# A helical minibinder against a RimJ/RimL family N-acetyltransferase

The starting design is a 63-residue minibinder that lays two helices, joined by a loop, against a RimJ/RimL family protein N-acetyltransferase from Bacteroidota.

Target sequence: MLPTERLLLRPFQLTDTLFIQELLNTPGWLRYIGDRGVYTEQDAHWYLKDRIIPNYEKFGFGFYCCELRSSGTPIGMCGVVQRPYLNDPDIGFAFLPAFTGQGYALESARAMLAHATEVWKIPTVLAFTTLDNERSIQLLQKIGLQIVGPFSTPDNDEKLLLMSNQAGAGHSPTPQPQGT

Starting binder: MKSKAERMREAIQEEIEIMIERFEEMAESGISSEEEILRNLPYELRRLRADFKFLEKLEKEEQ

A model of the two together, with the target as the first chain:
């Protein structure tokens, strides 16, 4: 668990189905992240079981539920994930519409980045987003990431913007054999 | 050190095993109806197809 001023970042649980169902169908999620096929509570159960929770054991990190400390109400998610087509993990976040524009995303992302680098000892943290997601780009710049260049994923042939907390990272060179 | 293409291939193999286990559990548990299973399967197959296409791109880039 990772506390911030107003939030507690906790591991997701299989009981978080209604929250996941709601979050993944918000206009912001569908616009900037994309449809993940999670339409029913049962879909959310399998998404939690197969896409979110296993990362904690596999990598030691993943996506975390952002709760208000005052009420325990889930309002968003924030975390880092390792993708097979990237050399370093990437940070991501998403919040329910009622909790945007209030600094929660910045608060959670700043704390998550610090935890990733200082506690998990992850030297390079990436991010990627659509080119038109100016709010996320500005937020990521505020926490210390800089633009690296264009990027694409298996889910999206659309050009994305790759960002990194390290100069020259994100396209991290494949380790070269010595004296080959 | 595994290349991005090698890591992607392994991830796809793991995904296939996870999908098999998921659909077996859905069928056995009675939690999901036959209709829900048939709705989810095409979505997962389309995801796998996209993953294989991306793997092909990675393999070409590494040649």
């Amino acid at each position: 668990m990772l506390p911030t001023e107003r939030l507690l970042l906790r591991p997701f649980q299989l009981t978080d189905t209604l929250f996941i169902q709601e979050l993944l169908n918000t206009p912001g999620w569908l616009r900037y992240i994309g449809d993940r096929g999670v339409y029913t509570e049962q879909d959310a159960h399998w998404y939690l079981k197969d896409r979110i929770i296993p990362n904690y054991e596999k990598f030691g990190f993943g996506f975390y539920c952002c709760e208000l400390r005052s009420s325990g109400t889930p309002i968003g998610m924030c975390g880092v994930v390792q993708r097979p087509y990237l050399n370093d993990p990437d940070i991501g976040f998403a919040f329910l519409p009622a909790f945007t524009g209030q600094g929660y995303a910045l608060e959670s992302a700043r704390a998550m980045l610090a935890h990733a680098t200082e506690v998990w000892k992850i030297p390079t943290v990436l991010a990627f987003t659509t080119l038109d997601n100016e709010r996320s780009i500005q937020l990521l710049q505020k926490i210390g990431l800089q633009i690296v260049g264009p990027f694409s994923t298996p889910d999206n042939d659309e050009k994305l913007l790759l960002m990194s907390n390290q100069a020259g990272a994100g396209h991290s060179p494949t380790p070269q054999p010595q004296g080959t | 050190m595994k290349s991005k293409a090698e890591r992607m291939r392994e991830a796809i193999q793991e995904e296939i095993e996870i999908m098999i286990e998921r659909f077996e559990e859905m069928a056995e548990s009675g939690i999901s109806s036959e209709e829900e299973i048939l709705r989810n399967l095409p979505y997962e197959l389309r995801r796998l197809r996209a993953d294989f296409k991306f793997l092909e791109k990675l393999e070409k880039e590494e040649q």

All structures and effects here come from computation, with none measured by experiment.

The binder's first helix runs from the target loop around P84 and Y85 to a target helix bearing W46, K49, D50, R51 and K58. Its second helix crosses target R36, G37 and D43 and reaches the loop around target P154. Each design is compared with the current lead, initially this starting binder.

## R22K, N40Y and Y43E

With R22K, N40Y and Y43E, the predicted hold on the target is far looser. Originally, binder R22 lies against target W46 and pairs with D50, binder N40 hydrogen-bonds to target D43, and binder Y43 rests on target R36 and G37. The mutant has no reliable pose, and the loss cannot be assigned to one mutation.

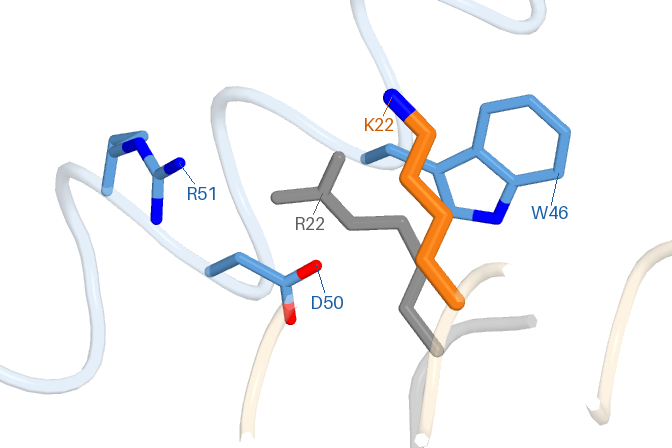
R22K beside target W46, D50 and R51, with the old side chain gray, the new one orange and target residues blue. Each close-up shows one of several predicted models, with close polar atoms joined by dashes; the discussion ignores those that don't recur across predictions.

## R22L, D51W and F54M

For R22L, D51W and F54M, predicted binding moves downward. Leucine cannot keep the salt bridge to target D50, and methionine replaces a ring that sits against target Y85, T153 and P154. Removing binder D51 should relieve repulsion from target D155, but with the placement uncertain, these effects cannot be separated.

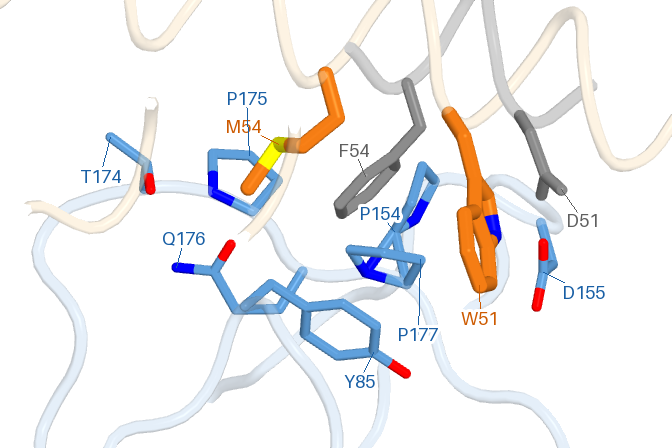
F54M and D51W near target Y85, P154 and D155.

## N40D

Think of N40D as a major downgrade to predicted binding. The binder's asparagine hydrogen-bonds to target D43, and aspartate would put acid against acid. Repulsion is the likely cause, although no dependable pose emerges to show it.

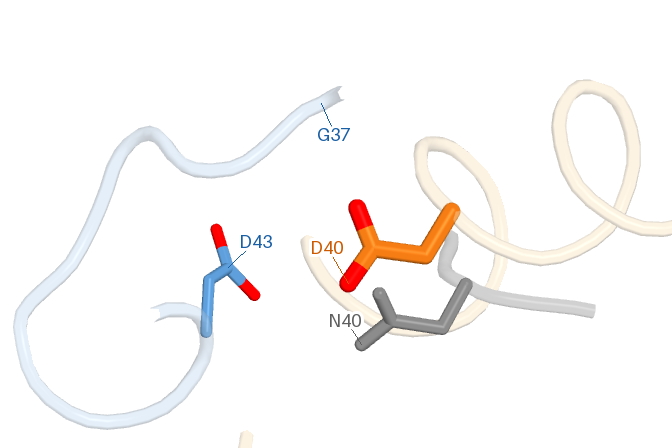
N40D with target G37 and D43.

## K4A

The takeaway for K4A is that modelled binding improves greatly. Both lysine and alanine touch target Y85 from the start of the first helix. The gains appear far away: binder I31 and S32 now engage target W46, and binder E36 hydrogen-bonds to target T40. Perhaps the smaller residue lets the whole binder settle differently. This becomes the current lead.

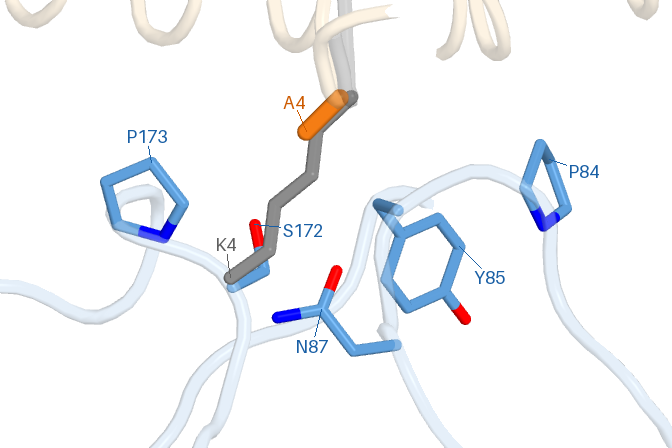
K4A near target P84, Y85 and N87.

## E15D, N40M and Y43F

Together, E15D, N40M and Y43F are expected to improve binding. In the current lead, binder E15 has no stable partner and N40 only grazes target D43. Now D15 forms a salt bridge with target R51, and the flexible, uncharged M40 lies against target D43 and W46. Binder F43 gives up tyrosine's hydrogen bond to the target R36 backbone but spreads across D35, R36, G37 and Y39. Any of these could contribute, and all three carry forward.

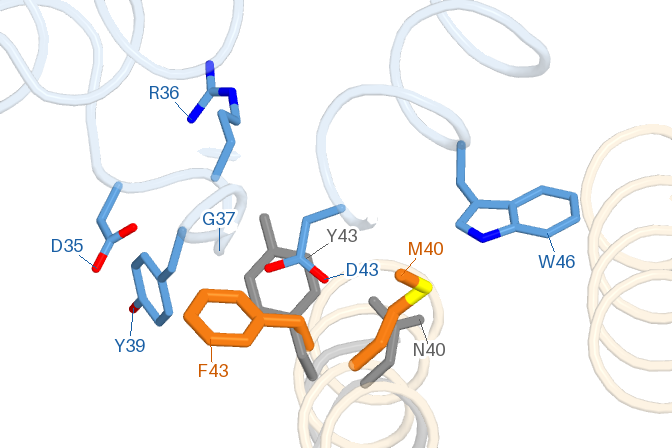
Y43F and N40M among target D35, R36, G37, Y39, D43 and W46.

## R7L, R22F and D51F

Against the current lead, the R7L, R22F and D51F variant has a much weaker predicted grip. Binder R7 hydrogen-bonds to target N87 and the P84 backbone, while R22 pairs with target D50; hydrophobic side chains can do neither job. Binder D51 only brushes target P154. Losing the arginines is a plausible cause, but the new pose is too uncertain to tell.

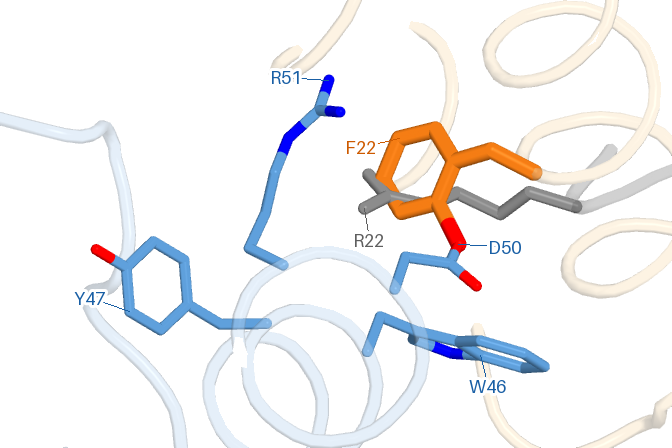
R22F with target W46, Y47, D50 and R51.

## I31L and A50K

With I31L and A50K, predicted binding trends upward. In the binder's loop, leucine covers target Q42, H45 and W46 just as isoleucine does. On the second helix, K50 skims target P154, as alanine does, and also the acidic D155. Binder F43 loses touch with target Y39. The contacts explain little of the gain, but this pair joins the current lead.

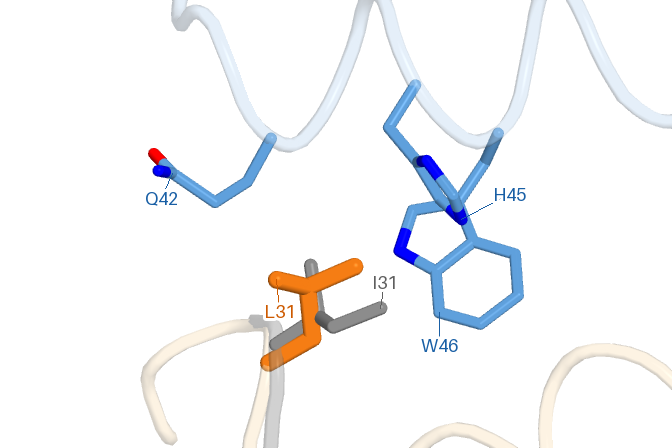
I31L against target Q42, H45 and W46.

## I18T and M19L

Consider I18T and M19L a neutral pair for predicted binding. Threonine keeps isoleucine's contact with target D50, and binder residue 19 stays at the fringe near target R51. These first-helix positions seem to have some latitude. The current lead stays.

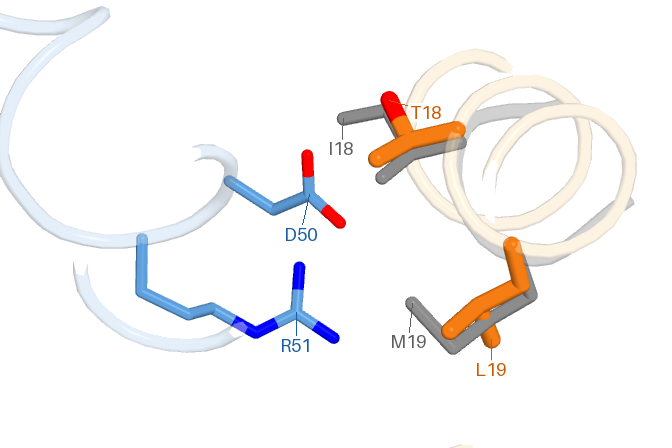
I18T and M19L near target D50 and R51.

## R22Y

The upshot of R22Y is that computed binding deteriorates sharply. Tyrosine still meets target W46 but loses both the packing and the salt bridge with D50, and binder E36 draws back from target T40. This lone mutation suggests that arginine's reach and charge outweigh its proximity to target R51, consistent with the earlier, combined replacements.

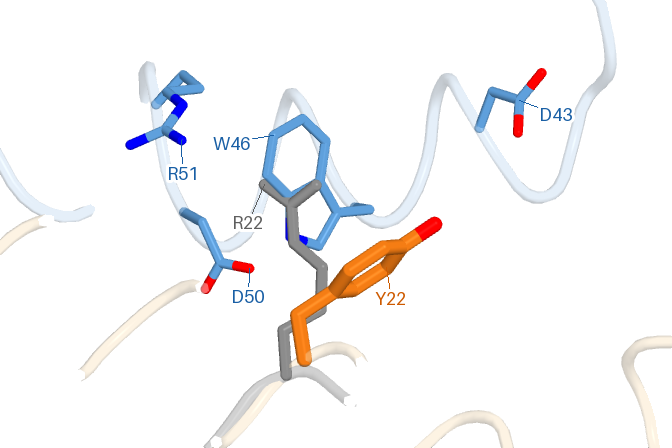
R22Y with target D43, W46, D50 and R51.

## Q13E, I18T and S32Y

Q13E, I18T and S32Y are predicted to weaken binding. Binder residue 13 has no lasting contact either way, and T18 still touches target D50. Binder Y32 keeps the hydrogen bond to target W46 and adds contact with Q42, but binder E36 loses target T40 and R22 packs less against D50. The bulkier loop residue may shift the binder, though it is not tested alone.

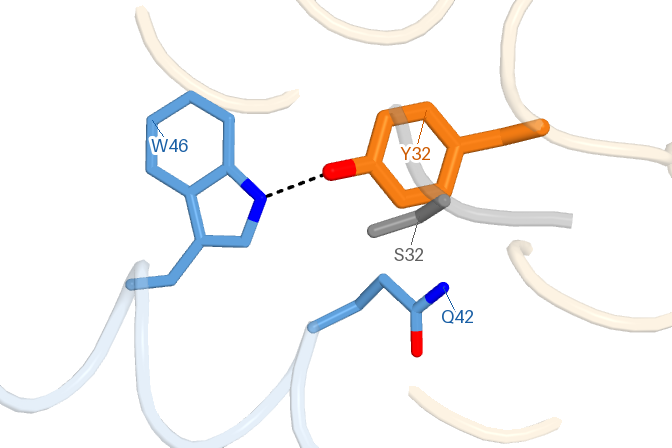
S32Y beside target Q42 and W46.

## R39Y and L58V

The R39Y and L58V variant holds the target more loosely in the model. Binder residue 39 still meets target Y39, but its salt bridge to D43 becomes a hydrogen bond, and neighboring M40 loses that aspartate. Valine also gives up leucine's marginal contact with target Y85. The lost charge pair is a reasonable suspect, though unproven.

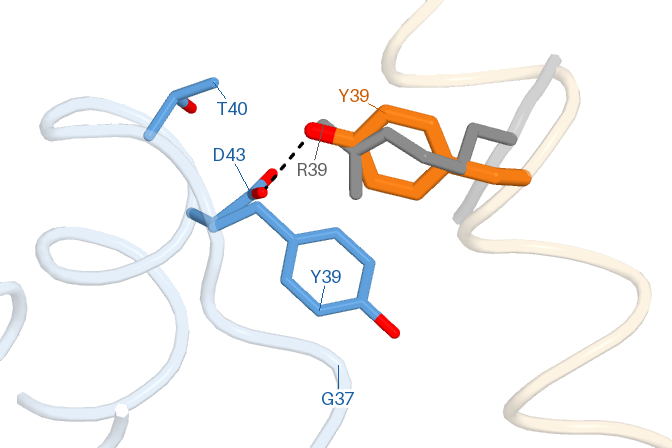
R39Y among target G37, Y39, T40 and D43.

## M26Y

For M26Y, the predicted direction is steeply downward. Tyrosine keeps methionine's contact with target W46 and adds a hydrogen bond, while binder A4 picks up target P173. However, binder S32 and E36 lose their hydrogen bonds to target W46 and T40, and R22 packs less against D50. A rigid ring probably disturbs a cluster that methionine can mold itself to.

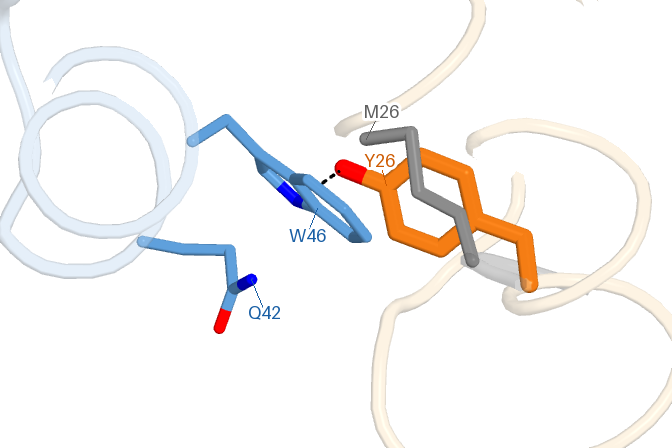
M26Y next to target Q42 and W46.

## K50A

Read K50A as a downgrade to expected binding. This reversal leaves the binder's alanine grazing target P154 and removes the light contact with D155. It isolates a benefit from lysine, plausibly attraction to that acidic loop even without a salt bridge. K50 stays.

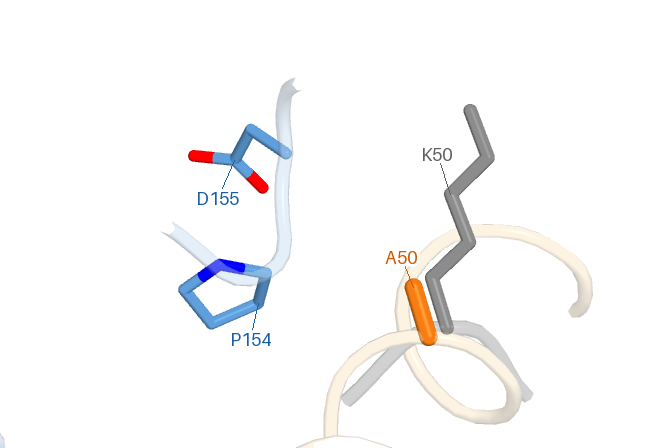
K50A near target P154 and D155.

## S29K and R47S

The message from S29K and R47S is that predicted binding declines. Binder residue 29 loses its faint contact with target W46, and S47 removes a positive charge near target R51. That relief brings no net gain, and binder R22 and E36 lose packing against target D50 and T40. The contacts do not show which mutation is responsible.

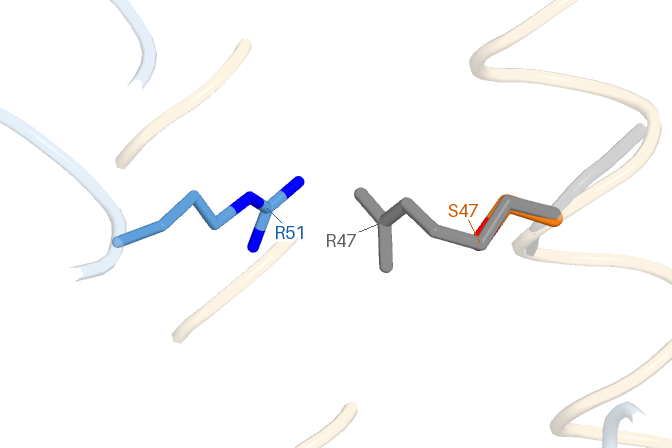
R47S beside target R51.

## E14K

E14K is expected to weaken binding substantially. Binder E14 forms a salt bridge with target K58, whereas lysine finds no stable partner. Reversing the charge probably turns attraction into repulsion.

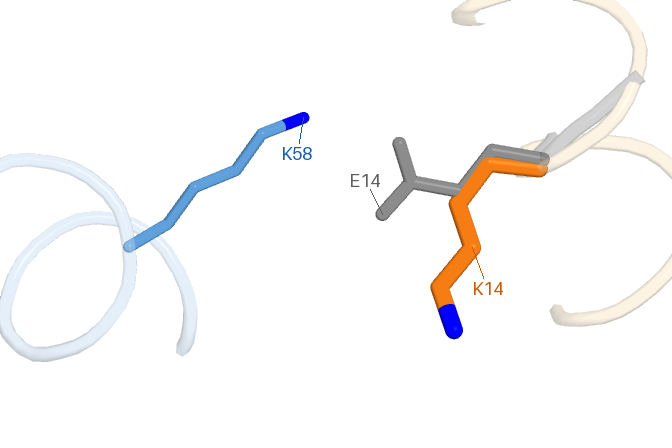
E14K with target K58.

## The final design

The best design carries K4A, E15D, I31L, N40M, Y43F and A50K. Its interface is modelled with confidence, and its predicted binding is far better than the starting binder's.

Final binder: MKSAAERMREAIQEDIEIMIERFEEMAESGLSSEEEILRMLPFELRRLRKDFKFLEKLEKEEQ

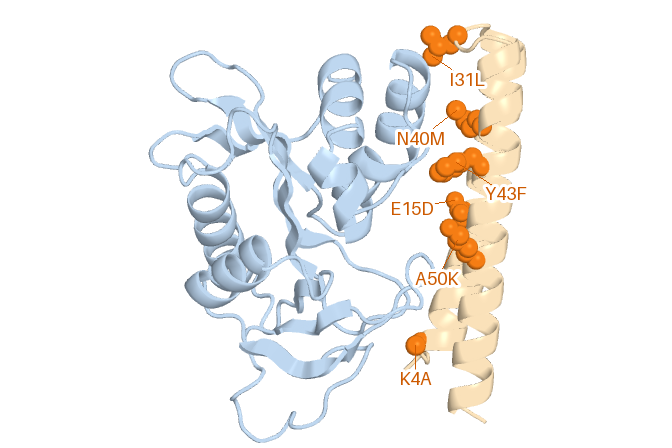
The final complex, with the target pale blue, the binder pale orange and side chains that differ from the start as orange spheres.

## What this target wants

The predictions favor a binder that surrounds target W46 with M26, L31, a small polar S32 and the long side chain of R22. Along that target helix, they favor complementary charges: binder R22 for D50, R39 for D43, E14 for K58, E25 for K49, and D15 and E44 for R51. Single mutations support positions 14, 22 and 26 most directly.

At the target's P84 loop, the favored design has alanine at binder position 4 and hydrogen bonds from R7. Binder F43 covers target R36 and G37, F54 spans Y85 and P154, and K50 and K57 offer positive charge toward target D155 and D157.

The predictions argue against an acid at binder position 40, a base at 14, and tyrosine at 22 or 26, with bulk at 32 also suspect. An added hydrogen bond or a removed repulsion is no assurance of better predicted binding when neighboring contacts are lost.